# Side-chain chemistry of a minibinder against an AIG2 family protein

A surface that mixes aliphatic side chains and tryptophans with charged groups poses a chemical problem: a binder must cover nonpolar atoms without stranding their polar neighbours away from water. Here that surface was a largely helical site on an AIG2 family protein from Candidatus Levybacteria, and the binder was a helical minibinder of 72 residues.

Target sequence: MAKILFFGYGANREKTRIVDILRASNLVGDDLKLDGGYGARVDGMILGIQDLEQIPEVARKSLLEVWGSNFRAYTVKPGTGQVAGVLWGLNEKQFQTLKEWEHDGVWRKFIEVEITTTDQHKLKAFTDKALDDSKVVQIVDGLNYESNLNMEGMKAPVKKENDEYRIKELQVIREKLAQVTSKS

Starting binder sequence: MATVRGVSLSRFTPEQRRRFRRLVARFLRLKREGKLTRFQTLMFRVQLYSMLARFGGLSDEEIRRFWRRLSA

The two are predicted to dock like this:
Amino acid sequence: MAKILFFGYGANREKTRIVDILRASNLVGDDLKLDGGYGARVDGMILGIQDLEQIPEVARKSLLEVWGSNFRAYTVKPGTGQVAGVLWGLNEKQFQTLKEWEHDGVWRKFIEVEITTTDQHKLKAFTDKALDDSKVVQIVDGLNYESNLNMEGMKAPVKKENDEYRIKELQVIREKLAQVTSKS
Amino acid sequence: MATVRGVSLSRFTPEQRRRFRRLVARFLRLKREGKLTRFQTLMFRVQLYSMLARFGGLSDEEIRRFWRRLSA
Repeated sequence: MAKILFFGYGANREKTRIVDILRASNLVGDDLKLDGGYGARVDGMILGIQDLEQIPEVARKSLLEVWGSNFRAYTVKPGTGQVAGVLWGLNEKQFQTLKEWEHDGVWRKFIEVEITTTDQHKLKAFTDKALDDSKVVQIVDGLNYESNLNMEGMKAPVKKENDEYRIKELQVIREKLAQVTSKS
Repeated sequence: MATVRGVSLSRFTPEQRRRFRRLVARFLRLKREGKLTRFQTLMFRVQLYSMLARFGGLSDEEIRRFWRRLSA
């Protein structure tokens, strides 16, 4: 069972956020089991914030109606810097669910990036970013930032059991990825 | 007054209750006006699910029942 590698930043660093998205999308059973959870970073990227004025008009009214006028979203963009996040291993249903949640193709898009795990492995993974990243209101410290901009008081603390759970799954993901990419 | 659509908010802080009530009211307004898109519905559902699970301590089944009642 091949896993799709996903680098989550912002609220997508939080296991509970991703699982809540999966549950709210009617996934059940094994499709609620989120693999990975390895600390990681992307280099050559800076972390920016967009408010509603920086978000394309096609999405602006919809987001305003749901989130209110104080809605903000993180994006990565090229630059001298680093952005801390978490590497997740997704099945196809989980991946497509996150693409829908992130409104892929409307005001955000998925891209492939090289990430470095905290145990210093370099891997290719998908992440999401603003479709138009030229407009941000603020650049923030990508290594020390608040995960959840829109649901204050909803951030989950990082827990030790999450770290231990993550280590066992990375080897399976790396072995499958190495099999695919070892032809040279 | 700590009940919304059959769900107790007694475990919520006062601020969490206000946020939850505002979110429910916003969803119901858009639903009545016929303005909810599929994407907006998902965004509301995730927010409501998160608050009920994290602040209210509700099980997945309790939250799904709440959502069915709210979205009917």

All structures and binding effects were computed predictions, and experiments might show otherwise. Each mutant carried substitutions in the binder and was compared with its parent, the running best.

## 1. Asp60 to Glu

Asp60, in binder helix 3, lay against target Arg23 and formed a salt bridge with it. According to the structural model, Glu greatly decreased binding and was not kept. It only grazed target Arg23 and Leu32, suggesting that the extra methylene put the carboxylate out of register.

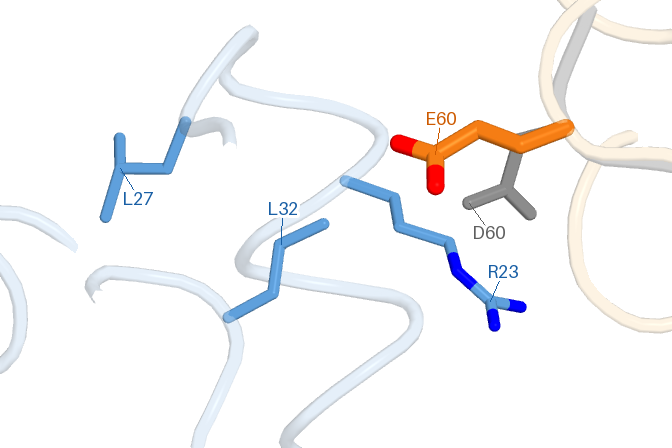
Asp60 to Glu, with the old side chain gray, the new one orange, and target Arg23, Leu27 and Leu32 blue. Only one of the repeated predictions is pictured each time, with dashes for its possible hydrogen bonds; the discussion ignores those that don't recur across predictions.

## 2. Leu23 to Ile and Gln40 to Gly

Leu23, in binder helix 1, brushed target Val66; Gln40, in helix 2, contacted target Ser62 and Val66 and hydrogen-bonded to the Ser62 backbone. The pair appeared to impair predicted binding and was discarded. Ile23 made no lasting contact, and Gly40 only skimmed Val66. Glycine's missing side chain and low helix propensity may have mattered, but neither substitution was tested alone.

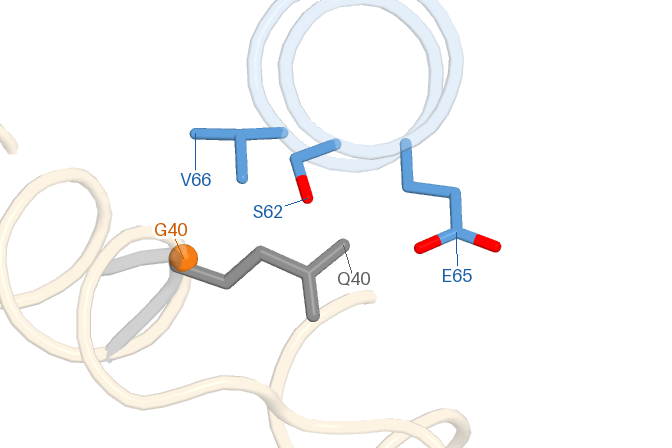
Gln40 to Gly, with target Ser62, Glu65 and Val66.

## 3. Asp60 to Asn

Binder Asp60, the salt-bridge partner of target Arg23, became an amide of similar size. All told, this mutant was predicted to bind more weakly and was set aside. Asn60 still lay against Arg23, with a hydrogen bond replacing the ion pair. Since Glu had fared worse still, both length and charge probably counted.

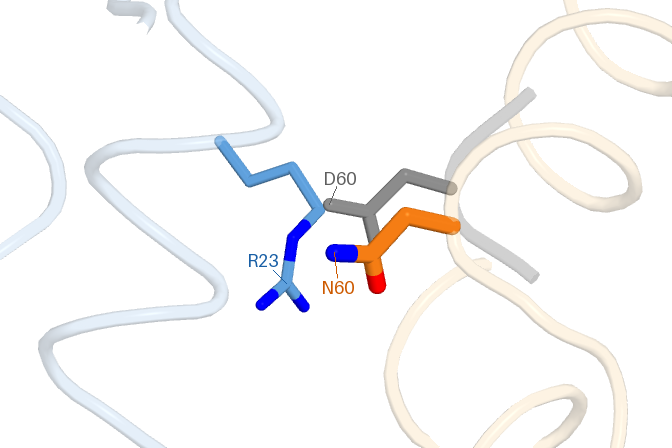
Asp60 to Asn, with target Arg23.

## 4. Gln47 to Ser

Gln47, in binder helix 2, rested against target Trp67 and Met151. When Ser was modelled here, it appeared to impair binding, so Gln stayed. Ser47 hydrogen-bonded to Trp67, which apparently did not repay the packing lost with the longer side chain.

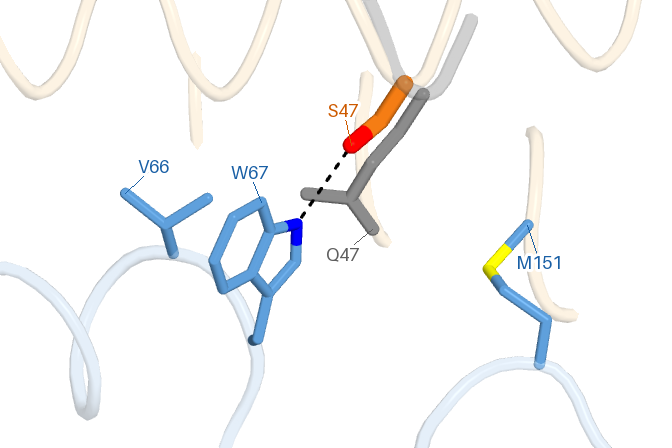
Gln47 to Ser, with target Val66, Trp67 and Met151.

## 5. Leu42 to Asp

Leu42, in binder helix 2, sat against target Glu100 and Trp101. The Asp mutant was dropped, its predicted binding being far worse. It could not be placed reliably on the target, so its contacts were unknown. A carboxylate beside Glu100 and an indole ring would plausibly suffer both repulsion and desolvation.

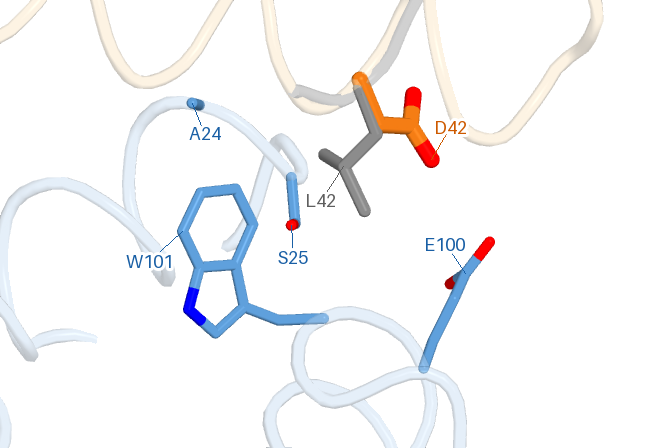
Leu42 to Asp, laid onto the earlier design's pose, with target Ala24, Ser25, Glu100 and Trp101.

## 6. Leu42 to Ala

The same leucine, which covered target Glu100 and Trp101, was shortened to Ala. In the predictions, this mutant underperformed the running best by a wide margin and was rejected. Ala42 scarcely reached Trp101, and binder Arg38 lost its salt bridge to Glu100. As no charge had been introduced, the position seemed to need nonpolar bulk.

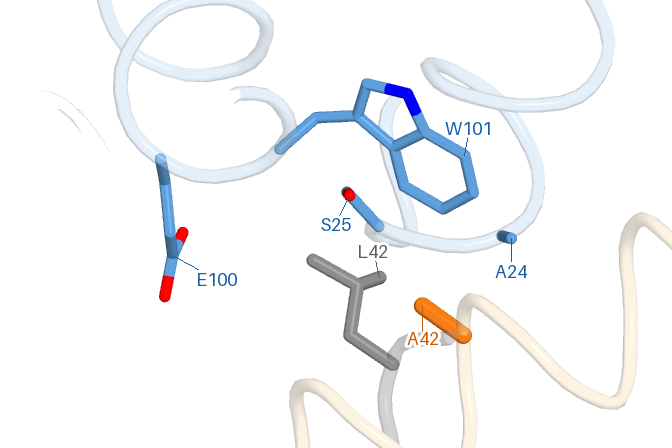
Leu42 to Ala, with target Ala24, Ser25, Glu100 and Trp101.

## 7. Phe39 to Ile and Phe44 to Pro

In binder helix 2, Phe39 contacted target His103 and Phe44 contacted target Val66. According to the model, these substitutions sharply decreased binding, and neither was kept. No dependable bound structure emerged. Proline, lacking a backbone NH, may have disrupted the helix, although its effect could not be separated from that of Ile39.

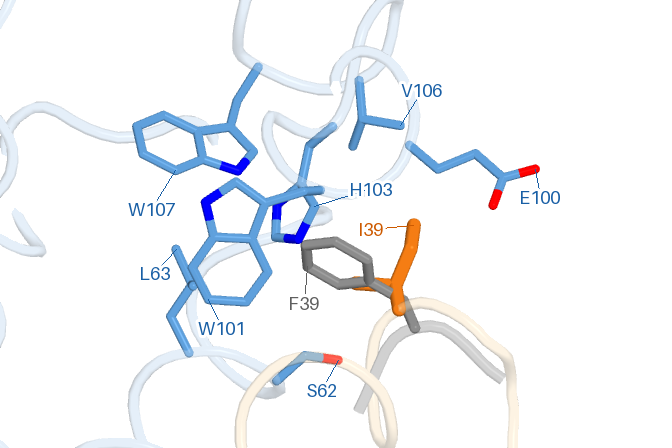
Phe39 to Ile, with target residues including Leu63, Trp101, His103 and Trp107.

## 8. Phe39 to Trp and Phe44 to Ile

The same phenylalanines, against target His103 and Val66, received different replacements. The pair appeared to improve predicted binding and entered the running best. Trp39 spread across target Ala59, Ser62, Leu63, His103 and Trp107 and hydrogen-bonded to the Trp101 backbone, while Ile44 kept the Val66 contact. The larger ring and its NH donor offered a plausible explanation, but the gain could be assigned only to the pair.

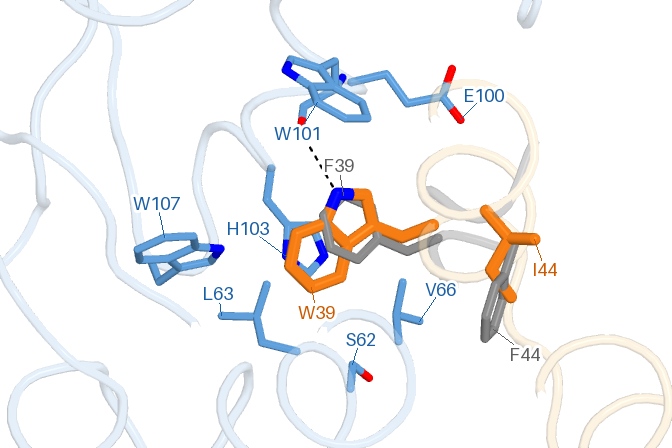
Phe39 to Trp and Phe44 to Ile, with target residues including Ser62, Leu63, Val66, Trp101 and His103.

## 9. Arg26 to Asp

Arg26, in binder helix 1, hydrogen-bonded to the backbone of target Val66. Overall, the Asp mutant was computed to bind more weakly, and Arg was retained. Asp26 made only marginal contact with target Glu65. The likely costs were a lost long-reaching donor and a negative charge near that glutamate.

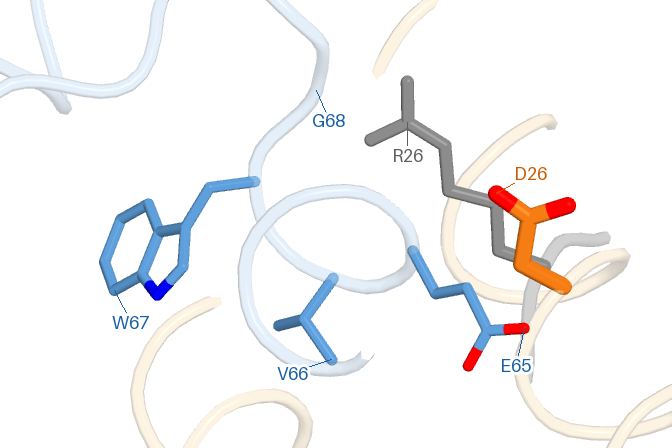
Arg26 to Asp, with target Glu65, Val66, Trp67 and Gly68.

## 10. Met43 to Gln

Met43, in binder helix 2, nestled among target Leu63, Val66, Trp67 and Trp101. Modelled in its place, Gln appeared to enhance binding and was carried forward. Gln43 still contacted Val66 and Trp101, and added hydrogen bonds to Trp67 and the Trp101 backbone. Binder Trp39 and Gln47 also gained bonds to the target backbone, though some other contacts lapsed. The amide probably satisfied polar groups within this otherwise greasy patch.

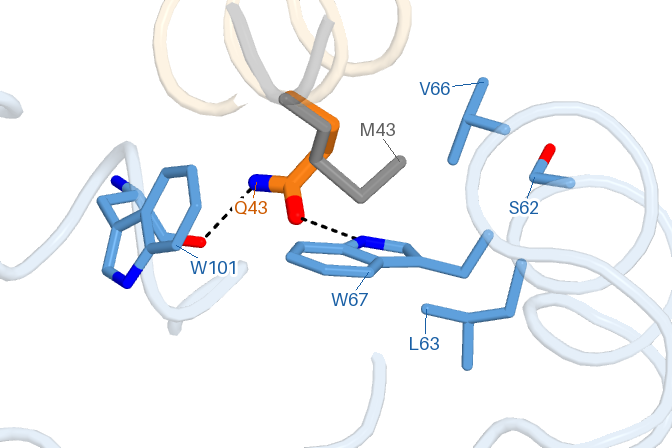
Met43 to Gln, with target Ser62, Leu63, Val66, Trp67 and Trp101.

## 11. Arg54 to Asp

Arg54, in binder helix 2, touched target Thr16 and formed a salt bridge with target Asp20, close to the like-charged Arg23. The Asp mutant was dropped for weaker predicted binding. Asp54 lay against target Lys159 instead. The Asp20 ion pair was apparently worth more than any relief of repulsion from Arg23.

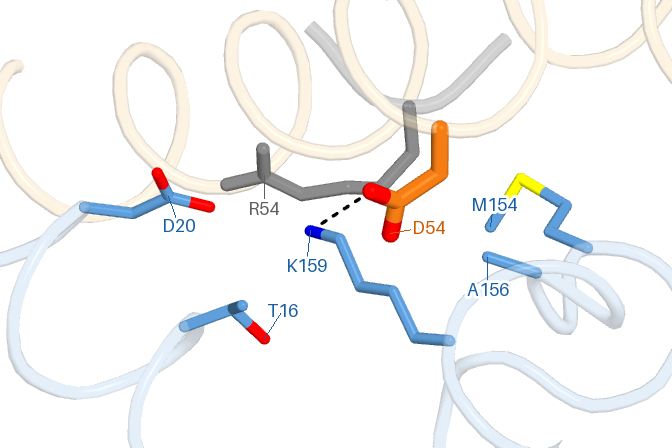
Arg54 to Asp, with target Thr16, Asp20, Met154, Ala156 and Lys159.

## 12. Arg29 to Asn

Arg29, in binder helix 1, formed a salt bridge with target Glu65. The Asn mutant roughly matched the running best in predicted binding and was not adopted. Asn29 had no persistent target contact, but binder Gln40 gained a hydrogen bond to Glu65. Either the bridge contributed little or new contacts offset its loss.

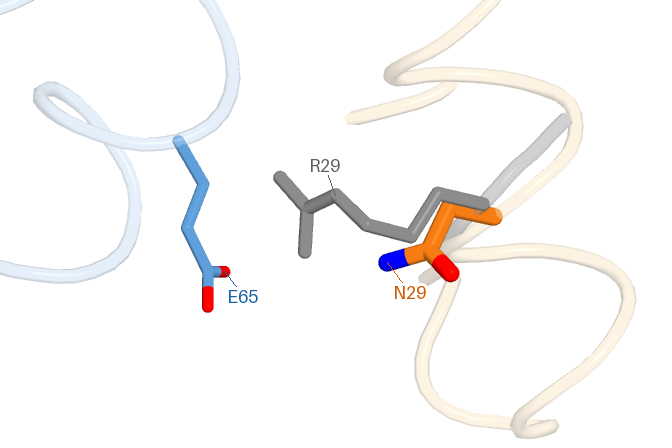
Arg29 to Asn, with target Glu65.

## 13. Arg64 to Lys

Arg64, in binder helix 3, hydrogen-bonded to the backbone of target Leu27. According to the model, Lys left binding essentially unaffected, and the running best stood. Lys64 did not consistently reach the target, suggesting that this bond was dispensable.

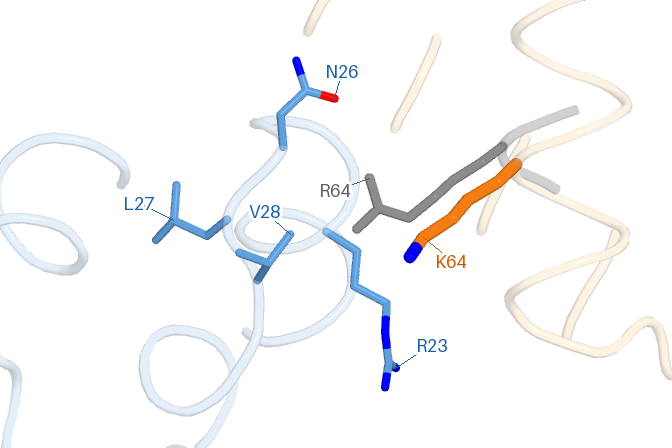
Arg64 to Lys, with target Arg23, Asn26, Leu27 and Val28.

## 14. Tyr49 to Ile

Tyr49, in binder helix 2, leaned on target Arg23 and Ala24. Ile appeared to improve computed binding and joined the running best. Ile49 kept both contacts and added target Asp20, which binder Val46 now also touched, while binder Arg54 left target Thr16. A compact branched side chain may have fitted this target helix more closely than the ring.

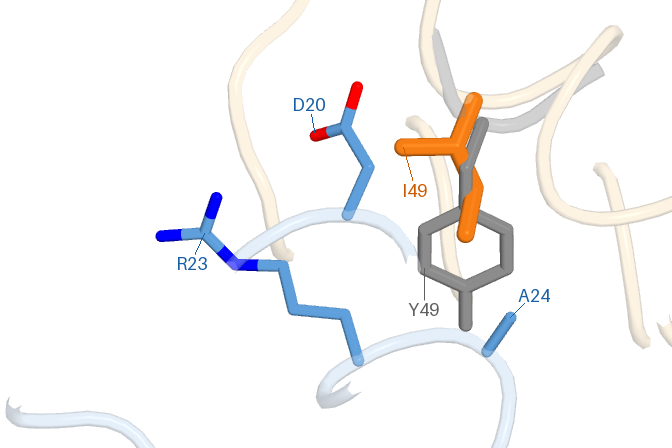
Tyr49 to Ile, with target Asp20, Arg23 and Ala24.

## 15. Gln40 to Lys

Binder Gln40 hydrogen-bonded to target Ser62 and lay against Val66. All told, the Lys mutant was predicted to bind about equally, so Gln remained. Lys40 contacted both residues and formed a salt bridge with target Glu65, while binder Lys35 came near the like-charged target Lys61. The new ion pair may have been offset by that repulsion and the lost hydrogen bond.

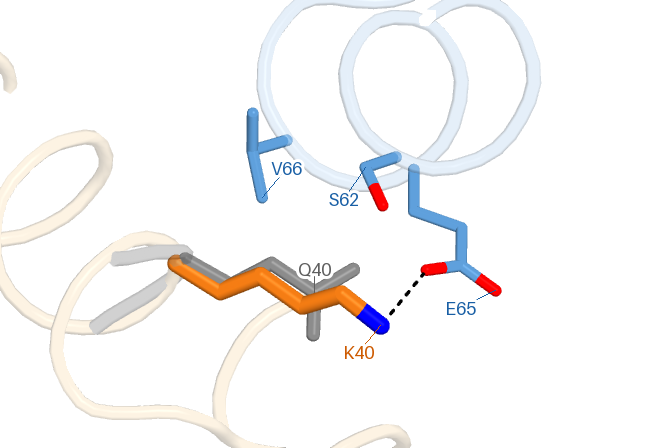
Gln40 to Lys, with target Ser62, Glu65 and Val66.

## The resulting design and the target's preferences

The overall best combined Phe39 to Trp, Met43 to Gln, Phe44 to Ile and Tyr49 to Ile. It had a confidently modelled interface and was predicted to bind far better than the starting design.

Final binder sequence: MATVRGVSLSRFTPEQRRRFRRLVARFLRLKREGKLTRWQTLQIRVQLISMLARFGGLSDEEIRRFWRRLSA

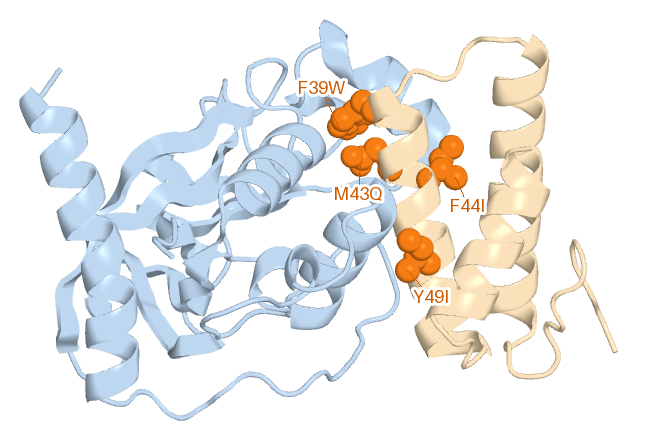
The whole final complex, with the target pale blue, the binder pale orange, and side chains that differ from the start as orange spheres.

The predictions favoured an interface carried by binder helix 2: Trp39 together with Ile44, the nonpolar bulk of Leu42 against target Trp101, long amides at binder positions 43 and 47 beside target Trp67, and compact Ile49 against target Asp20, Arg23 and Ala24. Around this core, they favoured binder Arg26 as a donor to the target backbone, binder Arg54 opposite target Asp20, and binder Asp60 opposite target Arg23. The binder tolerated Asn29, Lys40 and Lys64 without gain.

The predictions argued against acids at binder positions 26, 42 and 54, small side chains at 42 and 47, and lengthening or neutralising Asp60. Glycine and proline in helix 2 also looked unfavourable, although each was seen only alongside another substitution.